# Mutating a minibinder against Cupin

The target is Cupin, represented by this sequence: MSDDAIDAPPVAPIAALEVPPRVQSSSYPPVFAAQMDGRQKRALGAVFGLRNFGVNLTTLAPGARSALRHGHSLQDEFVYIVSGTPSLMTNAGERLLQPGMCAGFRAGDGDAHCLINRSQAAVTYLEVGDRSTGDCITYPDDDLMLVSTEDGQWSYRHKDGTPY

The starting minibinder has this sequence: STPEERAANDAEIERLYKAILAKFERIIVVKEALAKDPNNPKLIAEKEKETAQLDKLMDQMIEAFARKGPRALLILLILLIDAGLLSPNQ

Predicted starting complex, target first:
């Protein structure tokens, strides 16, 4: 039987820091993209071909943020703080986190969130997000929404539905 | 390879990483302008130019990782394919 697809061979266990950072930093419209400066993501799950959820080791330089504050309609998110002291922003406000702390955000709860590094040291955290299709991402603090289309494309819009 | 060659290659990778990020940011700006004016020949030409420059930078990154070794190259290729930046047939 020779119906093989072109697949990468399995990757043996690897130190997470040996995985190179992603070369794309943000797909946000330019008015928001500069706010992602100082963020580096290592797509750990992708190295092993994981398809049902994403796993990233993300580093935030001082002043950097994980994302615009956002919520998911269908995708769960989880974070675990590896080093440094990021501030977690949620609908309830802002809370400083320490290494070893974790947080979870159930899809559809409406608790929009992000991390901001307000300290003078680098922050590193592990993030896990599922890849449920049909997700819609809302951004309560910004004139922005991100929706997936039925063909798997993503579209950024103003809150009135018009394109950027 | 010598330690000097490895250090030079690592510096090149860092340079390429920054250049590629900047190019993606520029391409996003051009794509947004094209969405508002889709048949503008200057914007079409700029998108083509910027995309060609990005492709060249990506080829240089692949070459730099090949110099690091076959495992480093494999990991980069997996990540580029996952990101939609490289075809599995390349």
């Amino acid at each position: 039987m020779s119906d093989d697809a072109i697949d990468a061979p399995p990757v043996a266990p690897i130190a997470a820091l040996e995985v190179p950072p992603r070369v794309q930093s943000s797909s946000y419209p330019p008015v928001f993209a500069a706010q992602m400066d100082g963020r580096q993501k290592r797509a750990l799950g992708a190295v092993f071909g994981l398809r049902n959820f994403g796993v990233n080791l993300t580093t935030l330089a001082p002043g950097a943020r994980s994302a615009l504050r956002h919520g998911h309609s269908l995708q769960d998110e989880f974070v675990y703080i590896v080093s440094g002291t990021p501030s977690l922003m949620t609908n309830a406000g802002e809370r400083l986190l320490q290494p070893g702390m974790c947080a979870g955000f159930r899809a559809g709860d409406g608790d929009a969130h992000c991390l901001i590094n307000r300290s003078q040291a680098a922050v590193t955290y592990l993030e896990v997000g599922d890849r449920s299709t049909g997700d819609c991402i809302t951004y309560p603090d910004d004139d922005l929404m991100l929706v997936s289309t039925e063909d798997g494309q993503w579209s950024y819009r103003h809150k009135d539905g018009t394109p950027y | 390879s010598t330690p000097e060659e490895r250090a030079a290659n690592d510096a090149e990778i860092e340079r390429l990483y920054k250049a590629i990020l900047a190019k993606f940011e520029r391409i996003i700006v051009v794509k947004e302008a094209l969405a508002k004016d889709p048949n503008n020949p200057k914007l079409i030409a700029e998108k083509e130019k910027e995309t060609a420059q990005l492709d060249k930078l990506m080829d240089q990154m692949i070459e730099a990782f090949a110099r690091k070794g076959p495992r480093a190259l494999l990991i980069l290729l997996i990540l580029l394919i996952d990101a939609g930046l490289l075809s599995p047939n390349q």

Every structure described here, and every gain, loss or lack of change, is estimated by computation rather than measured.

## 1. What does Y to D at position 17 do?

The mutation is predicted to be very harmful. In the binder's first helix, Y17 rests against target P21 and V23, and with aspartate the model finds no reliable placement for the binder. A short, charged side chain probably cannot replace an aromatic ring on this nonpolar patch. The starting design remains the template, the best design so far and the basis of the next candidate.

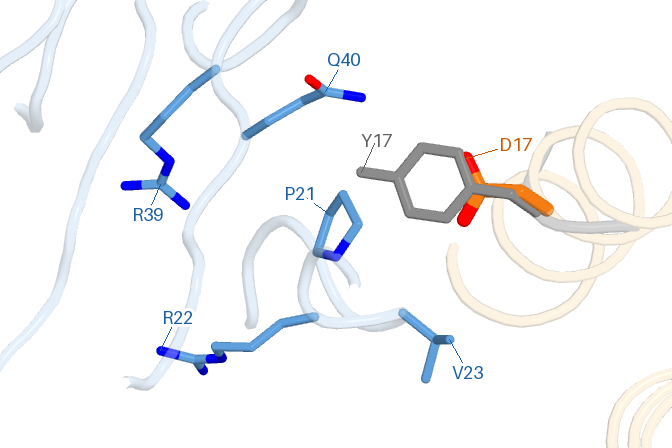
Y to D at position 17, laid onto the template's pose, with the old side chain gray, the new one orange, and target P21, R22, V23, R39 and Q40 blue. The close-ups each come from a single predicted structure, whose polar contacts are dashed; the text follows the consensus of the predictions, so the two can differ.

## 2. How does L to R at position 74 fare?

Predicted affinity rises. L74, in the binder's third helix, lies against target P9, whereas arginine hydrogen-bonds to the P9 backbone and contacts target V11. Backbone carbonyls in loops are often free to accept hydrogen bonds, which may explain why a long donor suits this site. This candidate becomes the template.

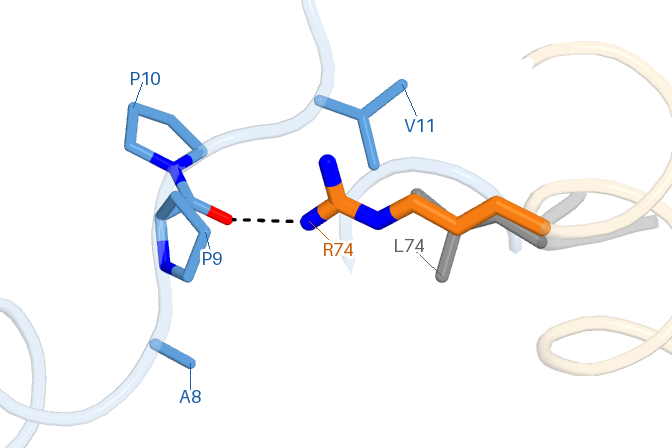
L to R at position 74, beside target A8, P9, P10 and V11.

## 3. What follows from I to A at position 28?

The candidate comes out ahead in the prediction. I28, in the binder's first helix, presses against target P30, which alanine only grazes. Reduced contact does not itself explain the gain, though the branched isoleucine may have crowded the proline. A28 joins R74 in the template.

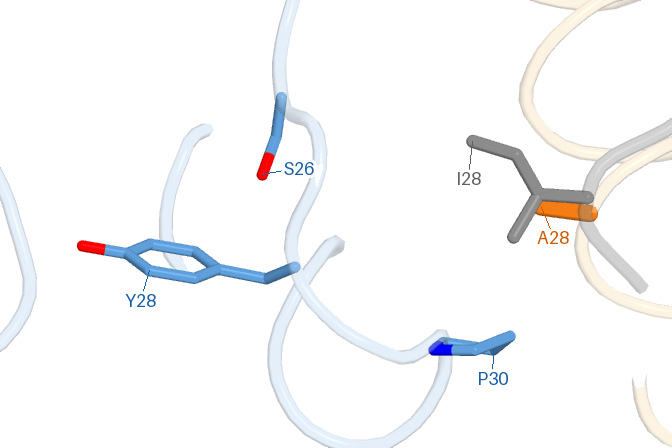
I to A at position 28, near target S26, Y28 and P30.

## 4. How does Y to L at position 17 compare?

Predicted affinity falls steeply, and the template keeps Y17. Here the tyrosine covers target P21 and V23 and also hydrogen-bonds to the backbone of target R22. With leucine, no dependable complex emerges. Nonpolar character alone seems insufficient, perhaps because leucine lacks the ring's reach and its hydroxyl.

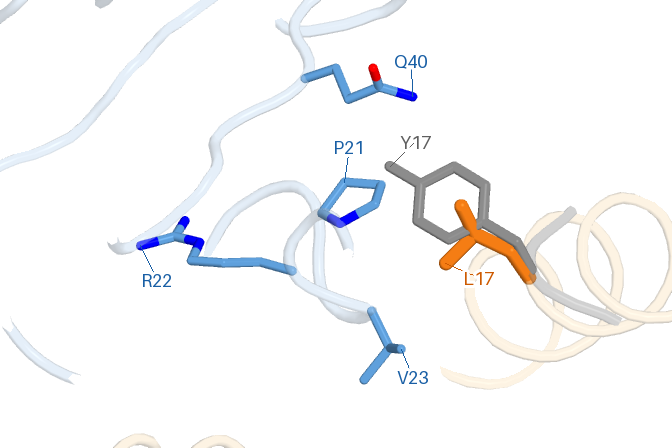
Y to L at position 17, laid onto the template's pose by target P21, R22, V23 and Q40.

## 5. What is the effect of V to A at position 29?

It is predicted to be deleterious, so valine stays. Binder V29, in the first helix, sits against target P30, while alanine hardly reaches it. The two lost methyl groups probably supply useful contact with the proline ring. Trimming to alanine thus has opposite effects at neighboring positions.

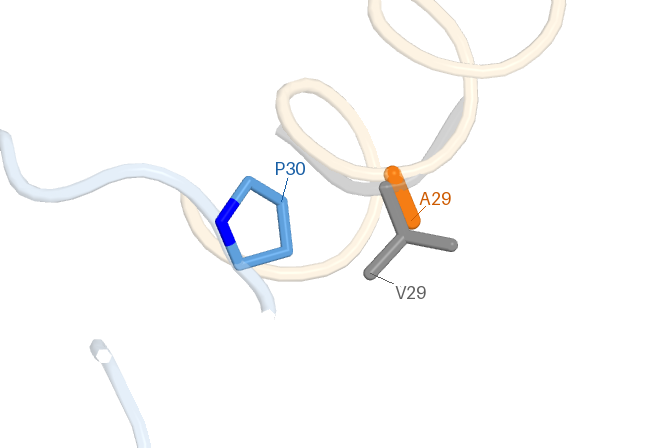
V to A at position 29, next to target P30.

## 6. What happens with A to S at position 28?

The mutation is predicted to be neutral. Binder A28 only brushes target P30, and serine makes similarly faint contact with target Y28 and P30. Its hydroxyl gains no hydrogen bond to the target, suggesting that small size matters more here than polarity. The template retains alanine.

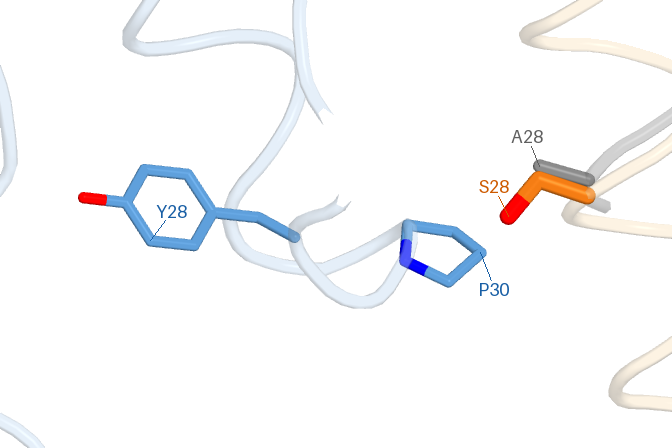
A to S at position 28, with target Y28 and P30.

## 7. Where does M to V at position 58 leave the candidate?

It is less likely to bind, by the model, and is set aside. M58, in the binder's second helix, makes glancing contact with target V23, while valine has no consistent contact with the target. Methionine's length may help enclose V23, or valine may suit the helix less well.

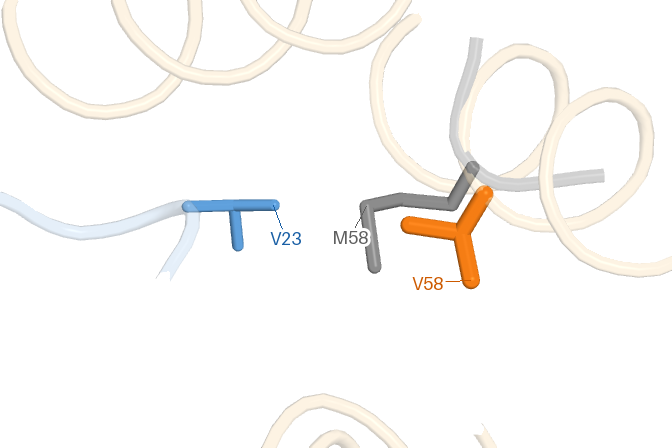
M to V at position 58, near target V23.

## 8. What does R to L at position 74 do?

This return to the starting residue comes out behind in the prediction. Leucine finds a nonpolar contact with target A8 but gives up arginine's hydrogen bond to the backbone of target P9. The result agrees with candidate 2 in suggesting that the hydrogen bond is worth more. R74 stays in the template.

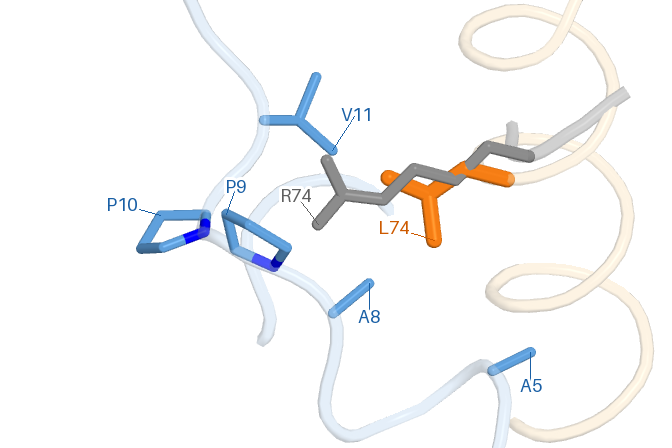
R to L at position 74, alongside target A5, A8, P9, P10 and V11.

## 9. How does Y to R at position 17 turn out?

By the model, this candidate is far less likely to bind. Arginine holds none of tyrosine's contacts with target P21, R22 and V23. The binder also moves, and its I75 loses contact with target V47. Length and hydrogen-bond donors apparently cannot stand in for the aromatic ring, so the template is unchanged.

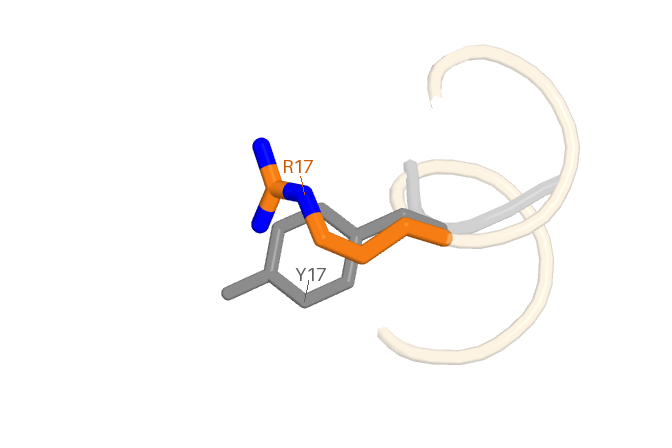
Y to R at position 17, with the old binder laid onto the new pose and no target residue close enough to draw.

## 10. What comes of L to Y at position 79?

The mutation is predicted to be strongly deleterious. L79, in the binder's third helix, nestles against target P20 and V47, but with tyrosine the model cannot settle on a bound arrangement. A larger, rigid ring with a polar tip may not fit this nonpolar space. Leucine is kept.

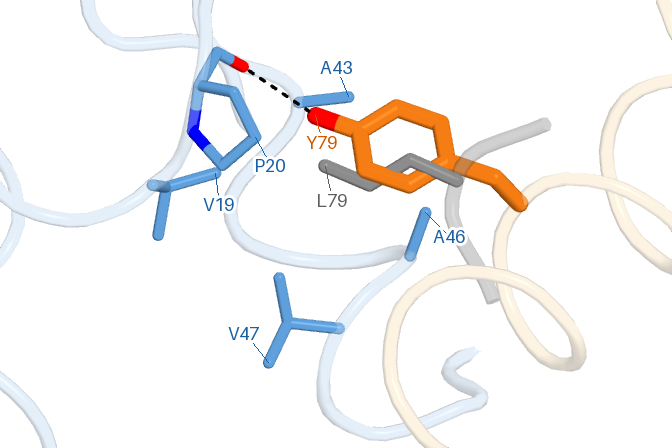
L to Y at position 79, among target V19, P20, A43, A46 and V47.

## 11. How does the model respond to I to A at position 20?

Predicted affinity drops sharply. I20, in the binder's first helix, is one of several side chains gathered around target V23, and with alanine the binder's placement becomes uncertain. Shortening it probably leaves a gap in that hydrophobic cluster. The template keeps isoleucine.

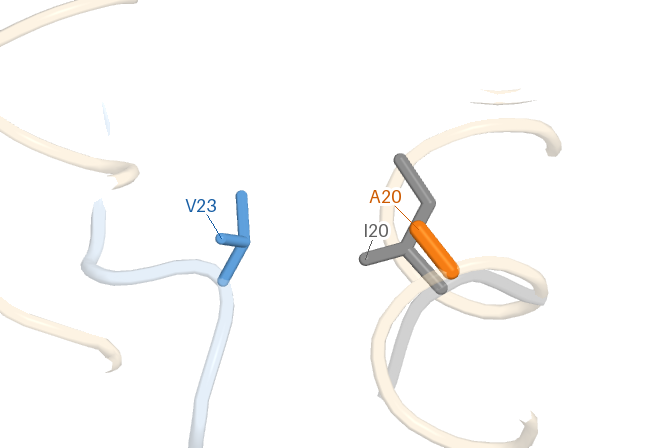
I to A at position 20, laid onto the template's pose beside target V23.

## 12. What is the result of E to R at position 32?

The candidate finishes far behind in the prediction and is dropped. E32, in the binder's first helix, leans on target P30. Arginine only skims that proline, and binder V29 loses its contact with it too. Although the charge reverses, the contacts point more to disturbed packing than to the loss of a charged partner.

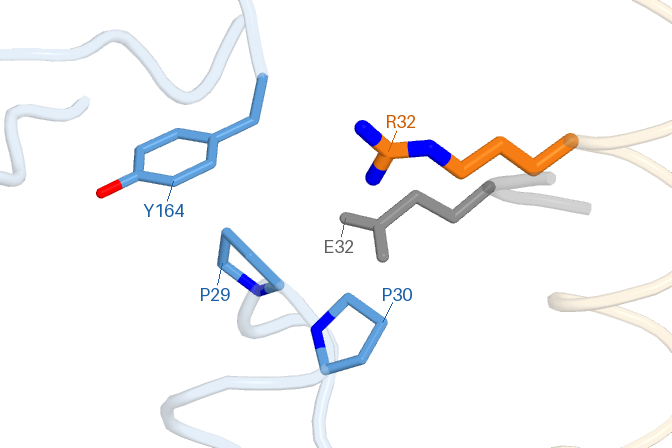
E to R at position 32, near target P29, P30 and Y164.

## 13. How does L to V at position 85 fare?

It is predicted to be highly harmful, so leucine remains. L85, in a binder loop, lightly contacts target V23 and Q24. Valine keeps no lasting contact, and the binder shifts on the target. Such faint contacts do not explain so large a loss, though leucine may help hold the binder's own shape.

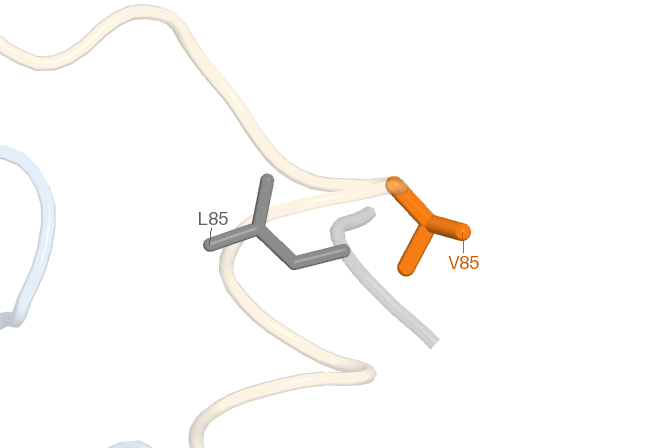
L to V at position 85, with the old binder laid onto the new pose and no target residue near enough to show.

## 14. What happens with R to A at position 74?

Predicted affinity falls a long way, and the template keeps arginine. Alanine's side chain cannot hydrogen-bond to the backbone of target P9, and the model gives no trustworthy complex. Leucine's milder loss at this position suggests that nonpolar bulk offers partial compensation, which alanine is too small to provide.

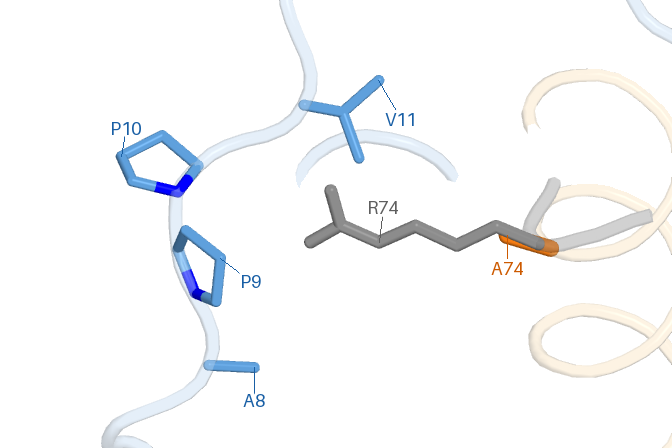
R to A at position 74, laid onto the template's pose by target A8, P9, P10 and V11.

## 15. What follows from L to D at position 21?

The mutation is predicted to be beneficial, and the candidate becomes the template. L21, in the binder's first helix, lies across target V23, Q24 and S25. Aspartate instead hydrogen-bonds to both the backbone and the side chain of S25, so a short acceptor seems to suit this polar stretch of loop.

Elsewhere, binder Y17 moves its hydrogen bond from the backbone of target R22 to that of P21. Binder I75 gains contact with target P20, and binder L80 with target V23. These adjustments may contribute as well.

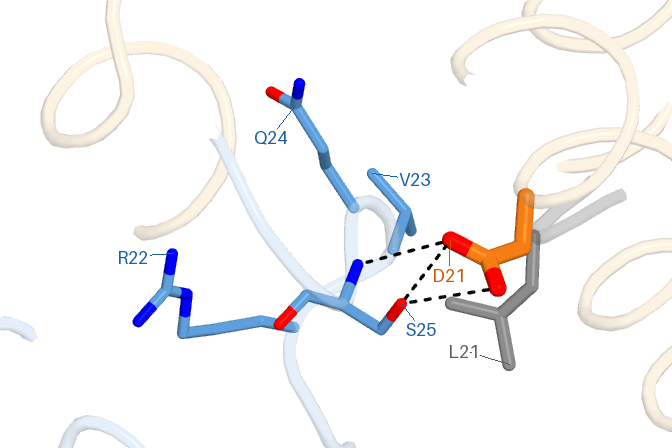
L to D at position 21, beside target R22, V23, Q24 and S25.

## The resulting design

Candidate 15 is the best overall, and comes out far ahead of the starting design in the prediction, with a confidently modelled interface. It carries L to D at position 21, I to A at position 28 and L to R at position 74.

Its sequence is: STPEERAANDAEIERLYKAIDAKFERIAVVKEALAKDPNNPKLIAEKEKETAQLDKLMDQMIEAFARKGPRALRILLILLIDAGLLSPNQ

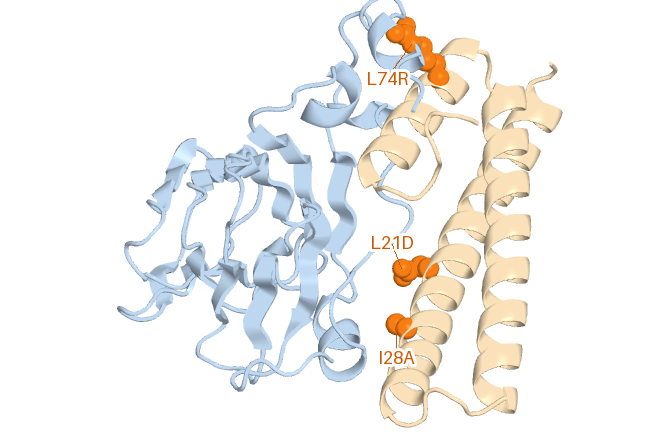
The whole final complex, with the target pale blue, the binder pale orange and the side chains that differ from the start as orange spheres.

## What this target wants from a binder

The predictions favor a hydrophobic cluster around target V23, formed by binder Y17, I20, F24, M58 and L80. Tyrosine at position 17 supplies both a ring and a hydrogen bond to the target backbone. A second nonpolar group, binder F65, I75, I78 and L79, covers target P20, A43, A46 and V47, although only position 79 is varied here.

Polar side chains are favored where they can hydrogen-bond to target loops: aspartate at binder position 21 for target S25, and arginine at 74 for the backbone of target P9. Around target P30, the model prefers a small alanine or serine at binder position 28, with valine at 29 and glutamate at 32.

The predictions argue most strongly against aspartate, leucine or arginine at binder position 17, alanine at 20 or 74, arginine at 32, tyrosine at 79 and valine at 85. Alanine at 29 and valine at 58 carry smaller penalties. Even the light contacts of binder M58 and L85 do not mean that these side chains can safely be shortened.